The target is a gamma-glutamyl-gamma-aminobutyrate hydrolase family protein from Bacillota.

Target sequence: MKPIIGILPLFDEKKESYWMLPGYMKGIANAGGIPVMLPFIENIEDIKQLSENFDGFLFTGGPDIDPAYCHKVVSFC

Starting nanobody (VHH), numbered sequentially along the chain: QVQLQESGGGLVQAGGSLRLSCAASGSISSYNILGWYRQAPGKEREFVATILGGGMTMYADSVKGRFTISRDNAKNTVYLQMNSLKPEDTAVYYCAVGNDLRNLFNPESLYWGQGTQVTVSS

The two are predicted to dock like this:
């Protein structure tokens, strides 16, 4: 069963849109995981539920920009 | 090992404001989770606010609209602006950092500062 990895996006205020470079999703898929792009989430209980149901998380715009990190996240699942 | 030092606490009247600072010995850009927690006497430490690696912020319902978390990477510092303070906000406030969203509510998996006392008088 493949791990499900949530990917937290950037927000472009001018376009009023969530976005991420496709390399994040491709990196998770190539490492054997299922990438899921998430919105910004304000509700703490939603984050708790996601944490219980997802196998890992990747942050765009944080230290998780290295492609090798995608393999690390998937392999720990 | 990251070392975190909170500052900016003190005594303030209800309705007042304080700004807490958390200085880090290592780069705060190395962490996906930067957060503030608080612990009142006789109570468990509770989540207050976080700013995540992609810029997403979350707040406890009790502080929404009154508190604002922010970061300054150049100063290697995380801030908590606390407005419209209430006596219920009286607590020791702790800065914390971590990397895995699943650890946001698991205190054993975070790196903690020493805390700063905030006292709100009525």
């Amino acid at each position: 069963m493949k791990p499900i990895i949530g990917i937290l996006p950037l927000f472009d205020e001018k376009k009023e849109s969530y976005w991420m470079l496709p390399g994040y999703m491709k990196g998770i898929a190539n490492a054997g995981g299922i990438p899921v792009m998430l919105p910004f989430i304000e509700n703490i209980e939603d984050i708790k539920q996601l944490s219980e149901n997802f196998d890992g998380f990747l942050f765009t715009g944080g230290p998780d920009i290295d492609p090798a990190y995608c393999h690390k996240v998937v392999s720990f699942c | 090992q990251v070392q975190l030092q909170e500052s900016g606490g003190g005594l303030v009247q209800a309705g007042g404001s304080l700004r807490l600072s958390c200085a880090a010995s290592g780069s705060i850009s190395s962490y996906n989770i930067l957060g503030w927690y608080r612990q009142a006497p006789g109570k468990e430490r509770e989540f207050v606010a976080t700013i995540l690696g992609g810029g997403m912020t979350m707040y406890a319902d009790s502080v929404k609209g009154r508190f604002t978390i922010s970061r300054d990477n150049a100063k290697n510092t995380v801030y908590l602006q606390m407005n419209s303070l209430k006596p219920e906000d009286t607590a020791v406030y702790y800065c914390a950092v971590g990397n895995d969203l699943r650890n946001l509510f698991n205190p054993e998996s975070l790196y903690w500062g020493q805390g700063t006392q905030v006292t709100v008088s009525s």

Every structure and effect on binding described here is a computed prediction, not a measurement.

What does N32M/G54V/M58D do to the starting nanobody, our first template? In CDR1, N32 rests against target F59 and P63 and hydrogen-bonds to D64. In CDR2, G54 grazes target P9, L10, F40 and T60, while M58 contacts target I47.

Predicted affinity is far lower, and the template stays. The variant cannot be placed reliably on the target, so its contacts are unknown. Losing a hydrogen bond and putting a charge beside hydrophobic I47 are both plausible costs.

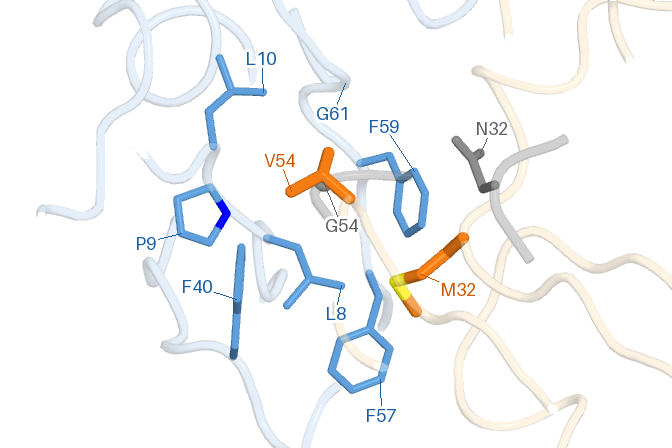
N32M/G54V near target P9, L10, F40 and F59, with old side chains gray, new ones orange and target residues blue. In every panel, a dashed line is a polar contact in that particular model; the description keeps to bonds found in a majority of the models.

How does G53S/Y59F/L101I compare with the template? In CDR2, G53 lightly touches target residues 59 to 62, and Y59 brushes target I44. In CDR3, L101 sits against target I47, F57 and F59.

This variant is predicted to bind more tightly and becomes the template. S53 hydrogen-bonds to the backbone of target T60, binder F59 grazes target E42, and I101 keeps the leucine's partners. Binder I33 gains contact with target F59 and M58 with target E42, while R102 stops packing against target S51 and F57. The new hydrogen bond may help, but no mutation is tested alone.

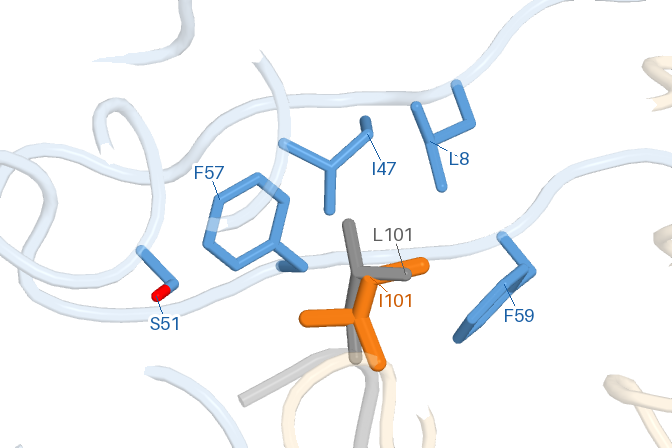
L101I among target L8, I47, S51, F57 and F59.

What follows from I101Y/L104M in CDR3? I101 contacts target I47, F57 and F59, and L104 leans on I44 in the target's helix.

The pair is predicted to weaken binding greatly and is dropped. No reliable binding arrangement emerges. Tyrosine's hydroxyl may suit this hydrophobic patch poorly, though the methionine could also be responsible.

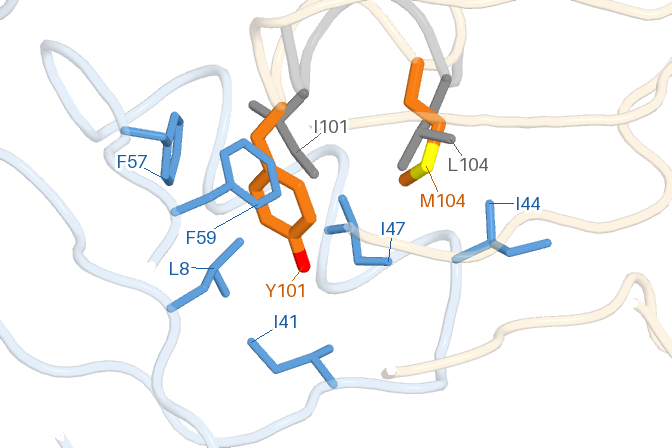
I101Y/L104M beside target I44, I47, F57 and F59.

What if the two CDR2 methionines change, as in M56L/M58F? M56 lies against target F40 and I41, and M58 against target E42, I44 and I47.

Predicted affinity is much lower, so both methionines stay. The modelled complex is too uncertain for contacts to explain why. Both replacements are hydrophobic, which suggests that shape or flexibility matters too.

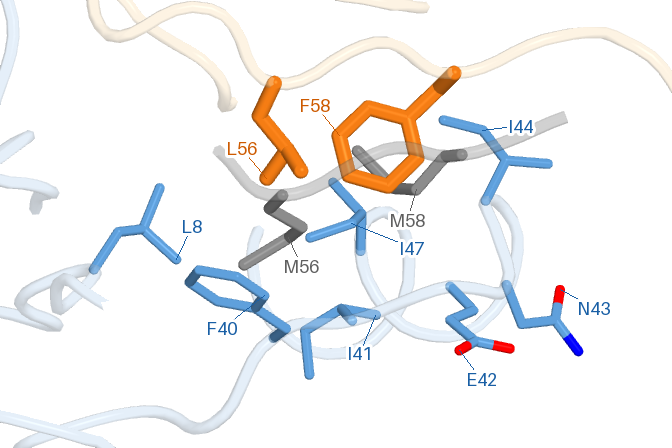
M56L/M58F with target F40, I41, E42, I44 and I47.

How does G55W/T57Y fare? Both CDR2 residues make only glancing contact, G55 with target F40 and T57 with target I41 and E42.

The variant is predicted to bind far more weakly and is set aside. W55 covers target P9, L10, F11 and F40 and hydrogen-bonds to the P9 backbone, while Y57 finds no lasting partner. Binder S53 and R102 gain packing, but I33 loses target F59 and M58 loses target E42. The large rings may shift the loop unfavorably, though the contacts do not account for so large a drop.

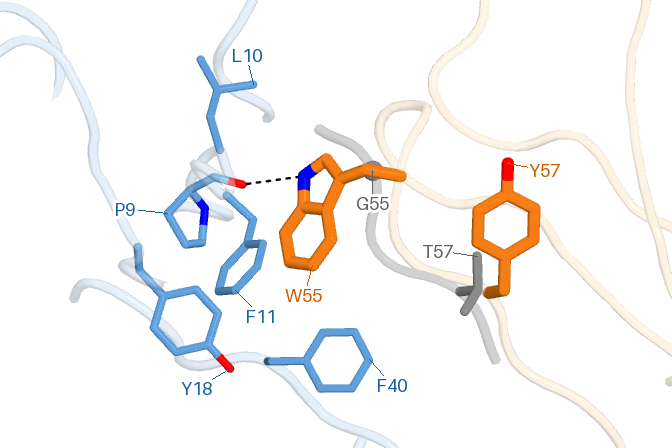
G55W/T57Y near target P9, L10, F11 and F40.

What is the effect of S53T/M56L? S53 hydrogen-bonds to the backbone of target T60, and M56 contacts target F40 and I41.

These mutations are predicted to weaken binding and are not kept. T53 rests against target F59 and G61 without that hydrogen bond, L56 retains the methionine's partners, and binder I33 loses target F59. Either the missing bond or a poorer fit of branched leucine could be the cause.

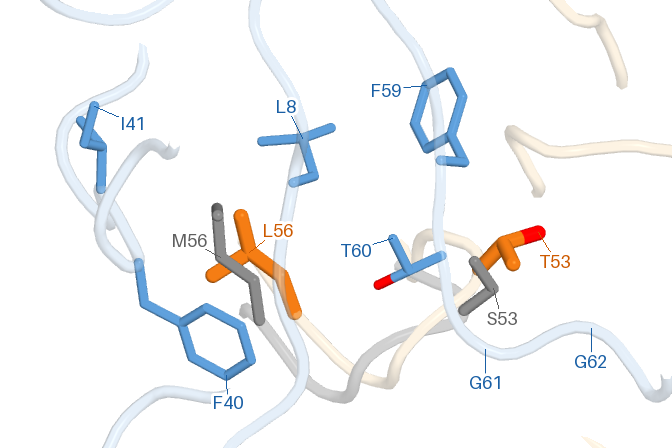
S53T/M56L with target F40, I41, F59, T60 and G61.

Does N103S/P107L change anything? Neither CDR3 residue is in steady contact with the target.

Predicted affinity is higher, and this variant becomes the template. S103 and L107 also lack steady partners, so contacts do not explain the gain. An indirect effect on CDR3 shape is possible, since replacing proline frees the backbone.

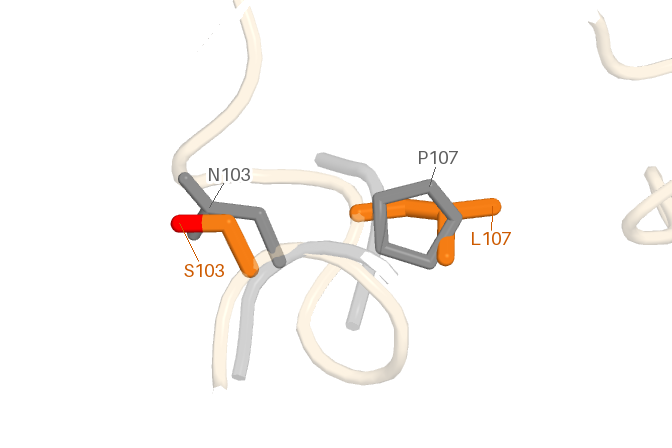
N103S/P107L, with no target residue close enough to draw.

Where does N32S/M56L leave binding? N32 touches target F59 and P63 and hydrogen-bonds to D64, while M56 meets target F40 and I41.

The variant is predicted to bind much more weakly, and the template stands. S32 keeps only target F59, L56 holds the same partners as before, and binder G54 gains a backbone hydrogen bond with target T60. Serine is probably too short to reach P63 and D64, although M56L may share the blame.

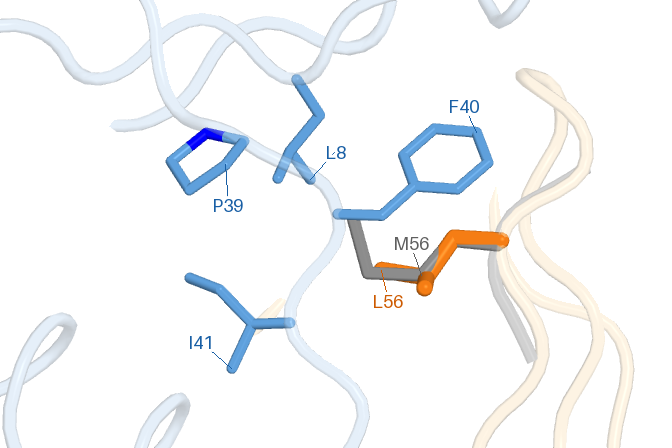
M56L beside target L8, P39, F40 and I41.

What happens with L52I/F59W in CDR2? L52 presses against target F59, while the binder's own F59 only brushes target E42.

Predicted affinity is lower, so neither mutation is carried forward. Both new residues keep those contacts, and binder S53 and M56 gain packing with target F59 and L8, respectively. The contacts offer no clear reason, but branching closer to the backbone at 52 or extra bulk at 59 might disturb the loop.

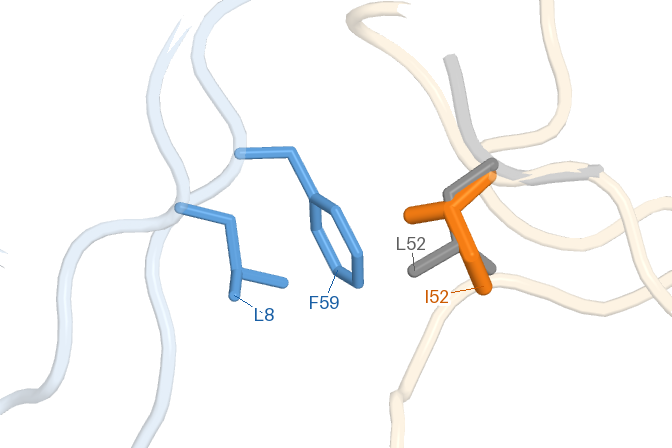
L52I next to target L8 and F59.

How does the template respond to L52I/M56W/N99L? L52 contacts target F59, M56 contacts target F40 and I41, and N99 in CDR3 skims target F59 and P63.

The combination is predicted to weaken binding sharply and is discarded. I52 still meets target F59, W56 adds target L8, and L99 grazes only target F59. Binder S53 and M58 also gain contacts. Tryptophan may be too bulky at 56, but L52I recurs from the previous variant and the effects cannot be separated.

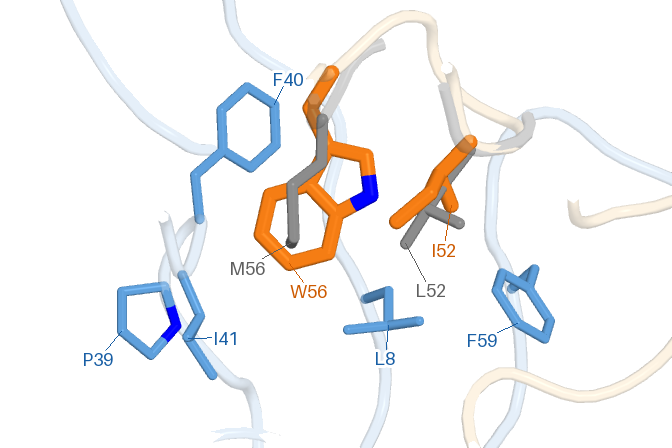
L52I/M56W among target L8, F40, I41 and F59.

What does S103N/L107P/S109Y do? It restores two original CDR3 residues and changes a third, all at positions without steady target contact.

This variant is predicted to bind more weakly, so S103, L107 and S109 remain. None of the replacements engages the target. The result agrees with the earlier gain from N103S/P107L and may again reflect loop shape, although S109Y prevents a clean comparison.

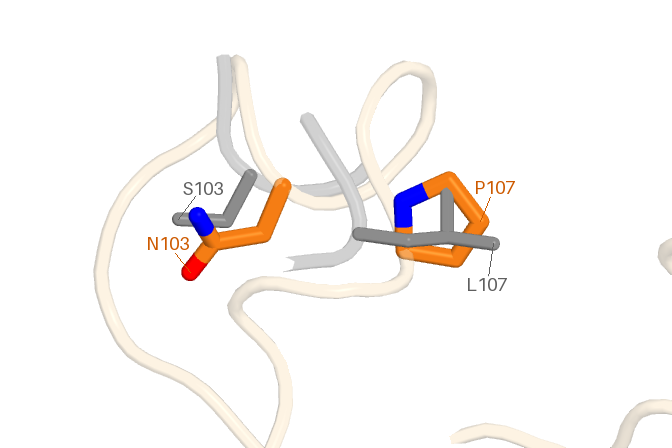
S103N/L107P, with no target residue near enough to show.

What comes of Y31S/L52Y? Y31 in CDR1 just reaches target P63, and L52 lies against target F59.

Predicted affinity is far lower, leaving the template unchanged. S31 grazes target F59 and Y69, and Y52 contacts target L8 and F59. Binder M56, M58 and R102 gain contacts, but N32 loses target F59, P63 and its hydrogen bond to D64. Dislodging N32 is a likely cost, whichever mutation causes it.

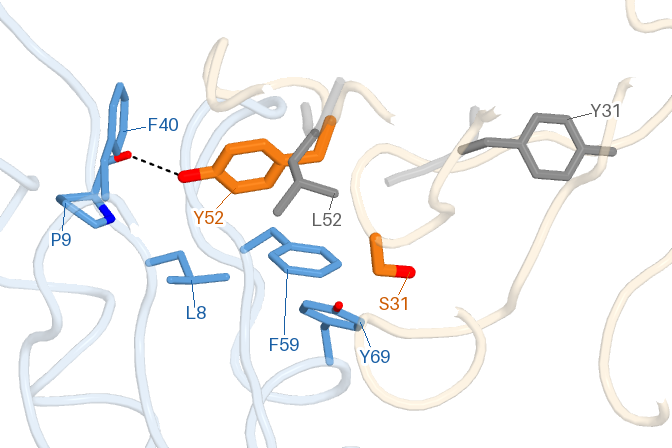
Y31S/L52Y near target L8, F59 and Y69.

How does I101W/R102S affect binding? I101 sits against target I47, F57 and F59. In the current template, R102 contacts target S51 and hydrogen-bonds to the backbone of target F54.

The pair is predicted to weaken binding and is not adopted. W101 keeps the isoleucine's partners and adds target L8 and S51, with a hydrogen bond to the latter. S102 has no stable contact, binder N32 loses target P63, and G54 gains a backbone hydrogen bond with target T60. Losing the arginine's reach may outweigh these additions, or the large ring may shift the binder.

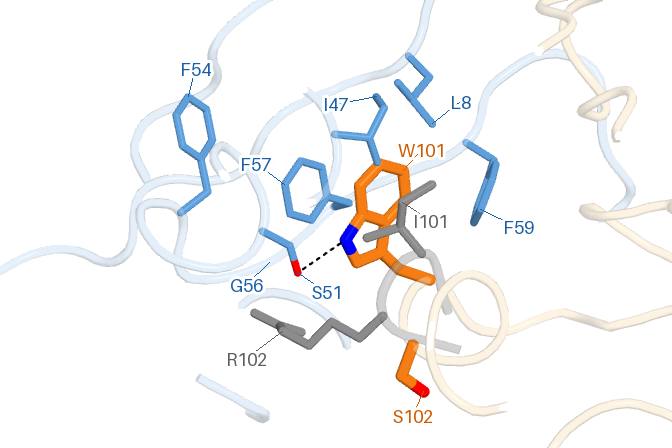
I101W/R102S with target L8, I47, S51, F54, F57 and F59.

What about M58F/I101L/R102L? M58 contacts target E42, I44 and I47, I101 covers target I47, F57 and F59, and R102 reaches target S51 and the F54 backbone.

Predicted affinity is lower, and the template is retained. F58 adds target N43 and L101 adds target L8, but L102 only brushes target S51. A leucine side chain cannot replace the arginine's hydrogen bond, which is one possible cause among the three mutations.

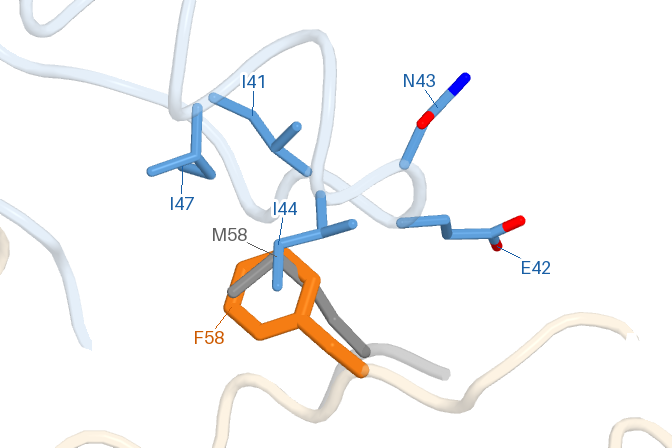
M58F beside target E42, N43, I44 and I47.

Which way does S53G/R102L move binding? In this template S53 only skims target residues 59 to 62, while R102 meets target S51 and the F54 backbone.

The variant is predicted to bind more weakly and is dropped. G53 loses the light touch on target F59 and L102 scarcely reaches target S51, although binder M58 and L104 gain target I41 and I44, respectively. Every variant lacking R102 fares worse, suggesting that its long polar side chain is useful, though it is never changed alone.

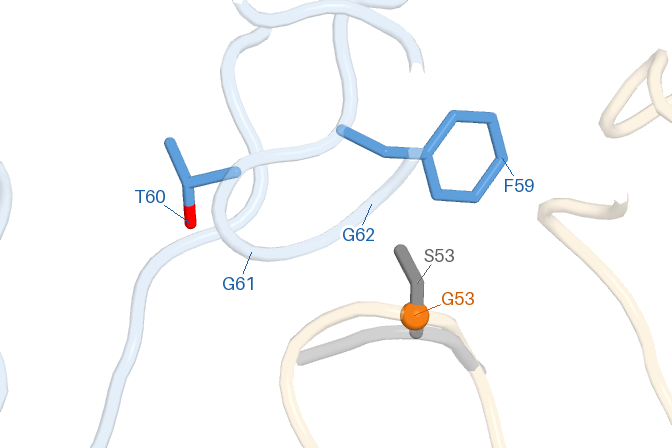
S53G alongside target F59, T60, G61 and G62.

What results from I33V/M56F? I33 in CDR1 now lightly touches target F59, and M56 rests on target F40 and I41.

Predicted affinity is much lower, so the template stays. V33 still grazes target F59, while F56 contacts target P9 and F40 but loses I41. Binder M58 and F105 both lose target I44, despite gains elsewhere. A rigid ring at 56 may tilt the binder away from that part of the helix.

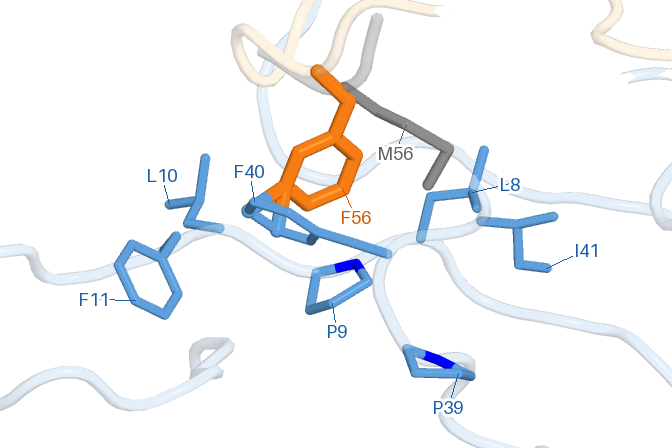
M56F near target P9, F40 and I41.

How does T57I/M58L compare? T57 brushes target I41 and E42, and M58 lies against target E42, I44 and I47.

The pair is predicted to strengthen binding and is kept. I57 only grazes target I41, while L58 holds the methionine's partners and adds target N43. Binder S53 settles against target F59 and G61, and framework K64 hydrogen-bonds to the backbone of target E42. Compact leucine may fit the start of the helix well, but I57 could contribute. Reaching N43 is no guarantee, since F58 does so too.

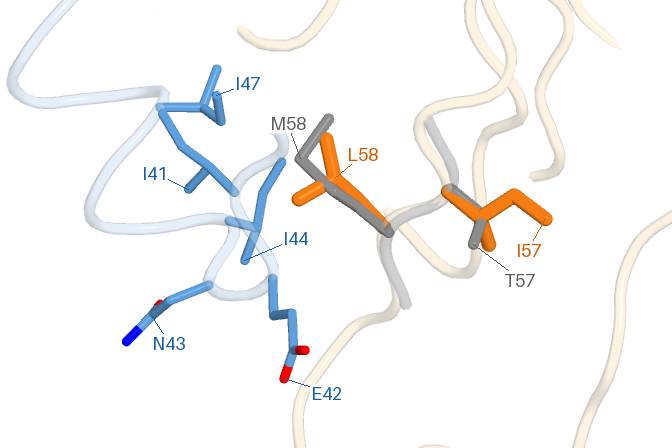
T57I/M58L with target I41, E42, N43, I44 and I47.

This variant is the best overall. It carries G53S/T57I/M58L/Y59F/L101I/N103S/P107L, and its predicted affinity is far higher than that of the starting nanobody.

Final sequence: QVQLQESGGGLVQAGGSLRLSCAASGSISSYNILGWYRQAPGKEREFVATILSGGMILFADSVKGRFTISRDNAKNTVYLQMNSLKPEDTAVYYCAVGNDIRSLFNLESLYWGQGTQVTVSS

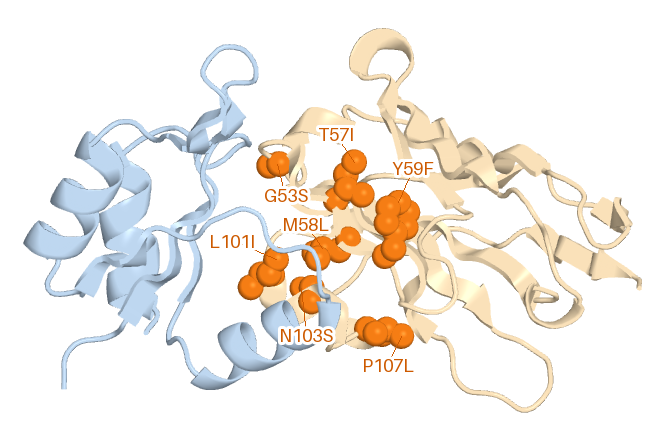
The final complex, with the target pale blue, the binder pale orange and side chains that differ from the start as orange spheres.

The predictions favor a binder that covers this target's hydrophobic strands and helix with mostly medium-sized nonpolar side chains. Binder L52 meets target F59, I101 spans target I47, F57 and F59, M56 lies on target F40 and I41, and L58 fits against target E42, N43, I44 and I47. The binder's F47 and F105, never varied, add aromatic contact with the helix. Around this core, the favored polar residues are N32 for its hydrogen bond to target D64, a small S53 beside target F59 and G61, and a long R102 at target S51. S103 and L107 are favored together despite having no steady contact.

The predictions argue against replacing binder N32, L52, M56 or R102, putting aspartate at 58, or introducing aromatic rings at 52, 55 to 58 or 101, though each caution rests on combined mutations. Larger side chains often touch more of this target while predicted affinity falls, so fit appears to matter more than added contact.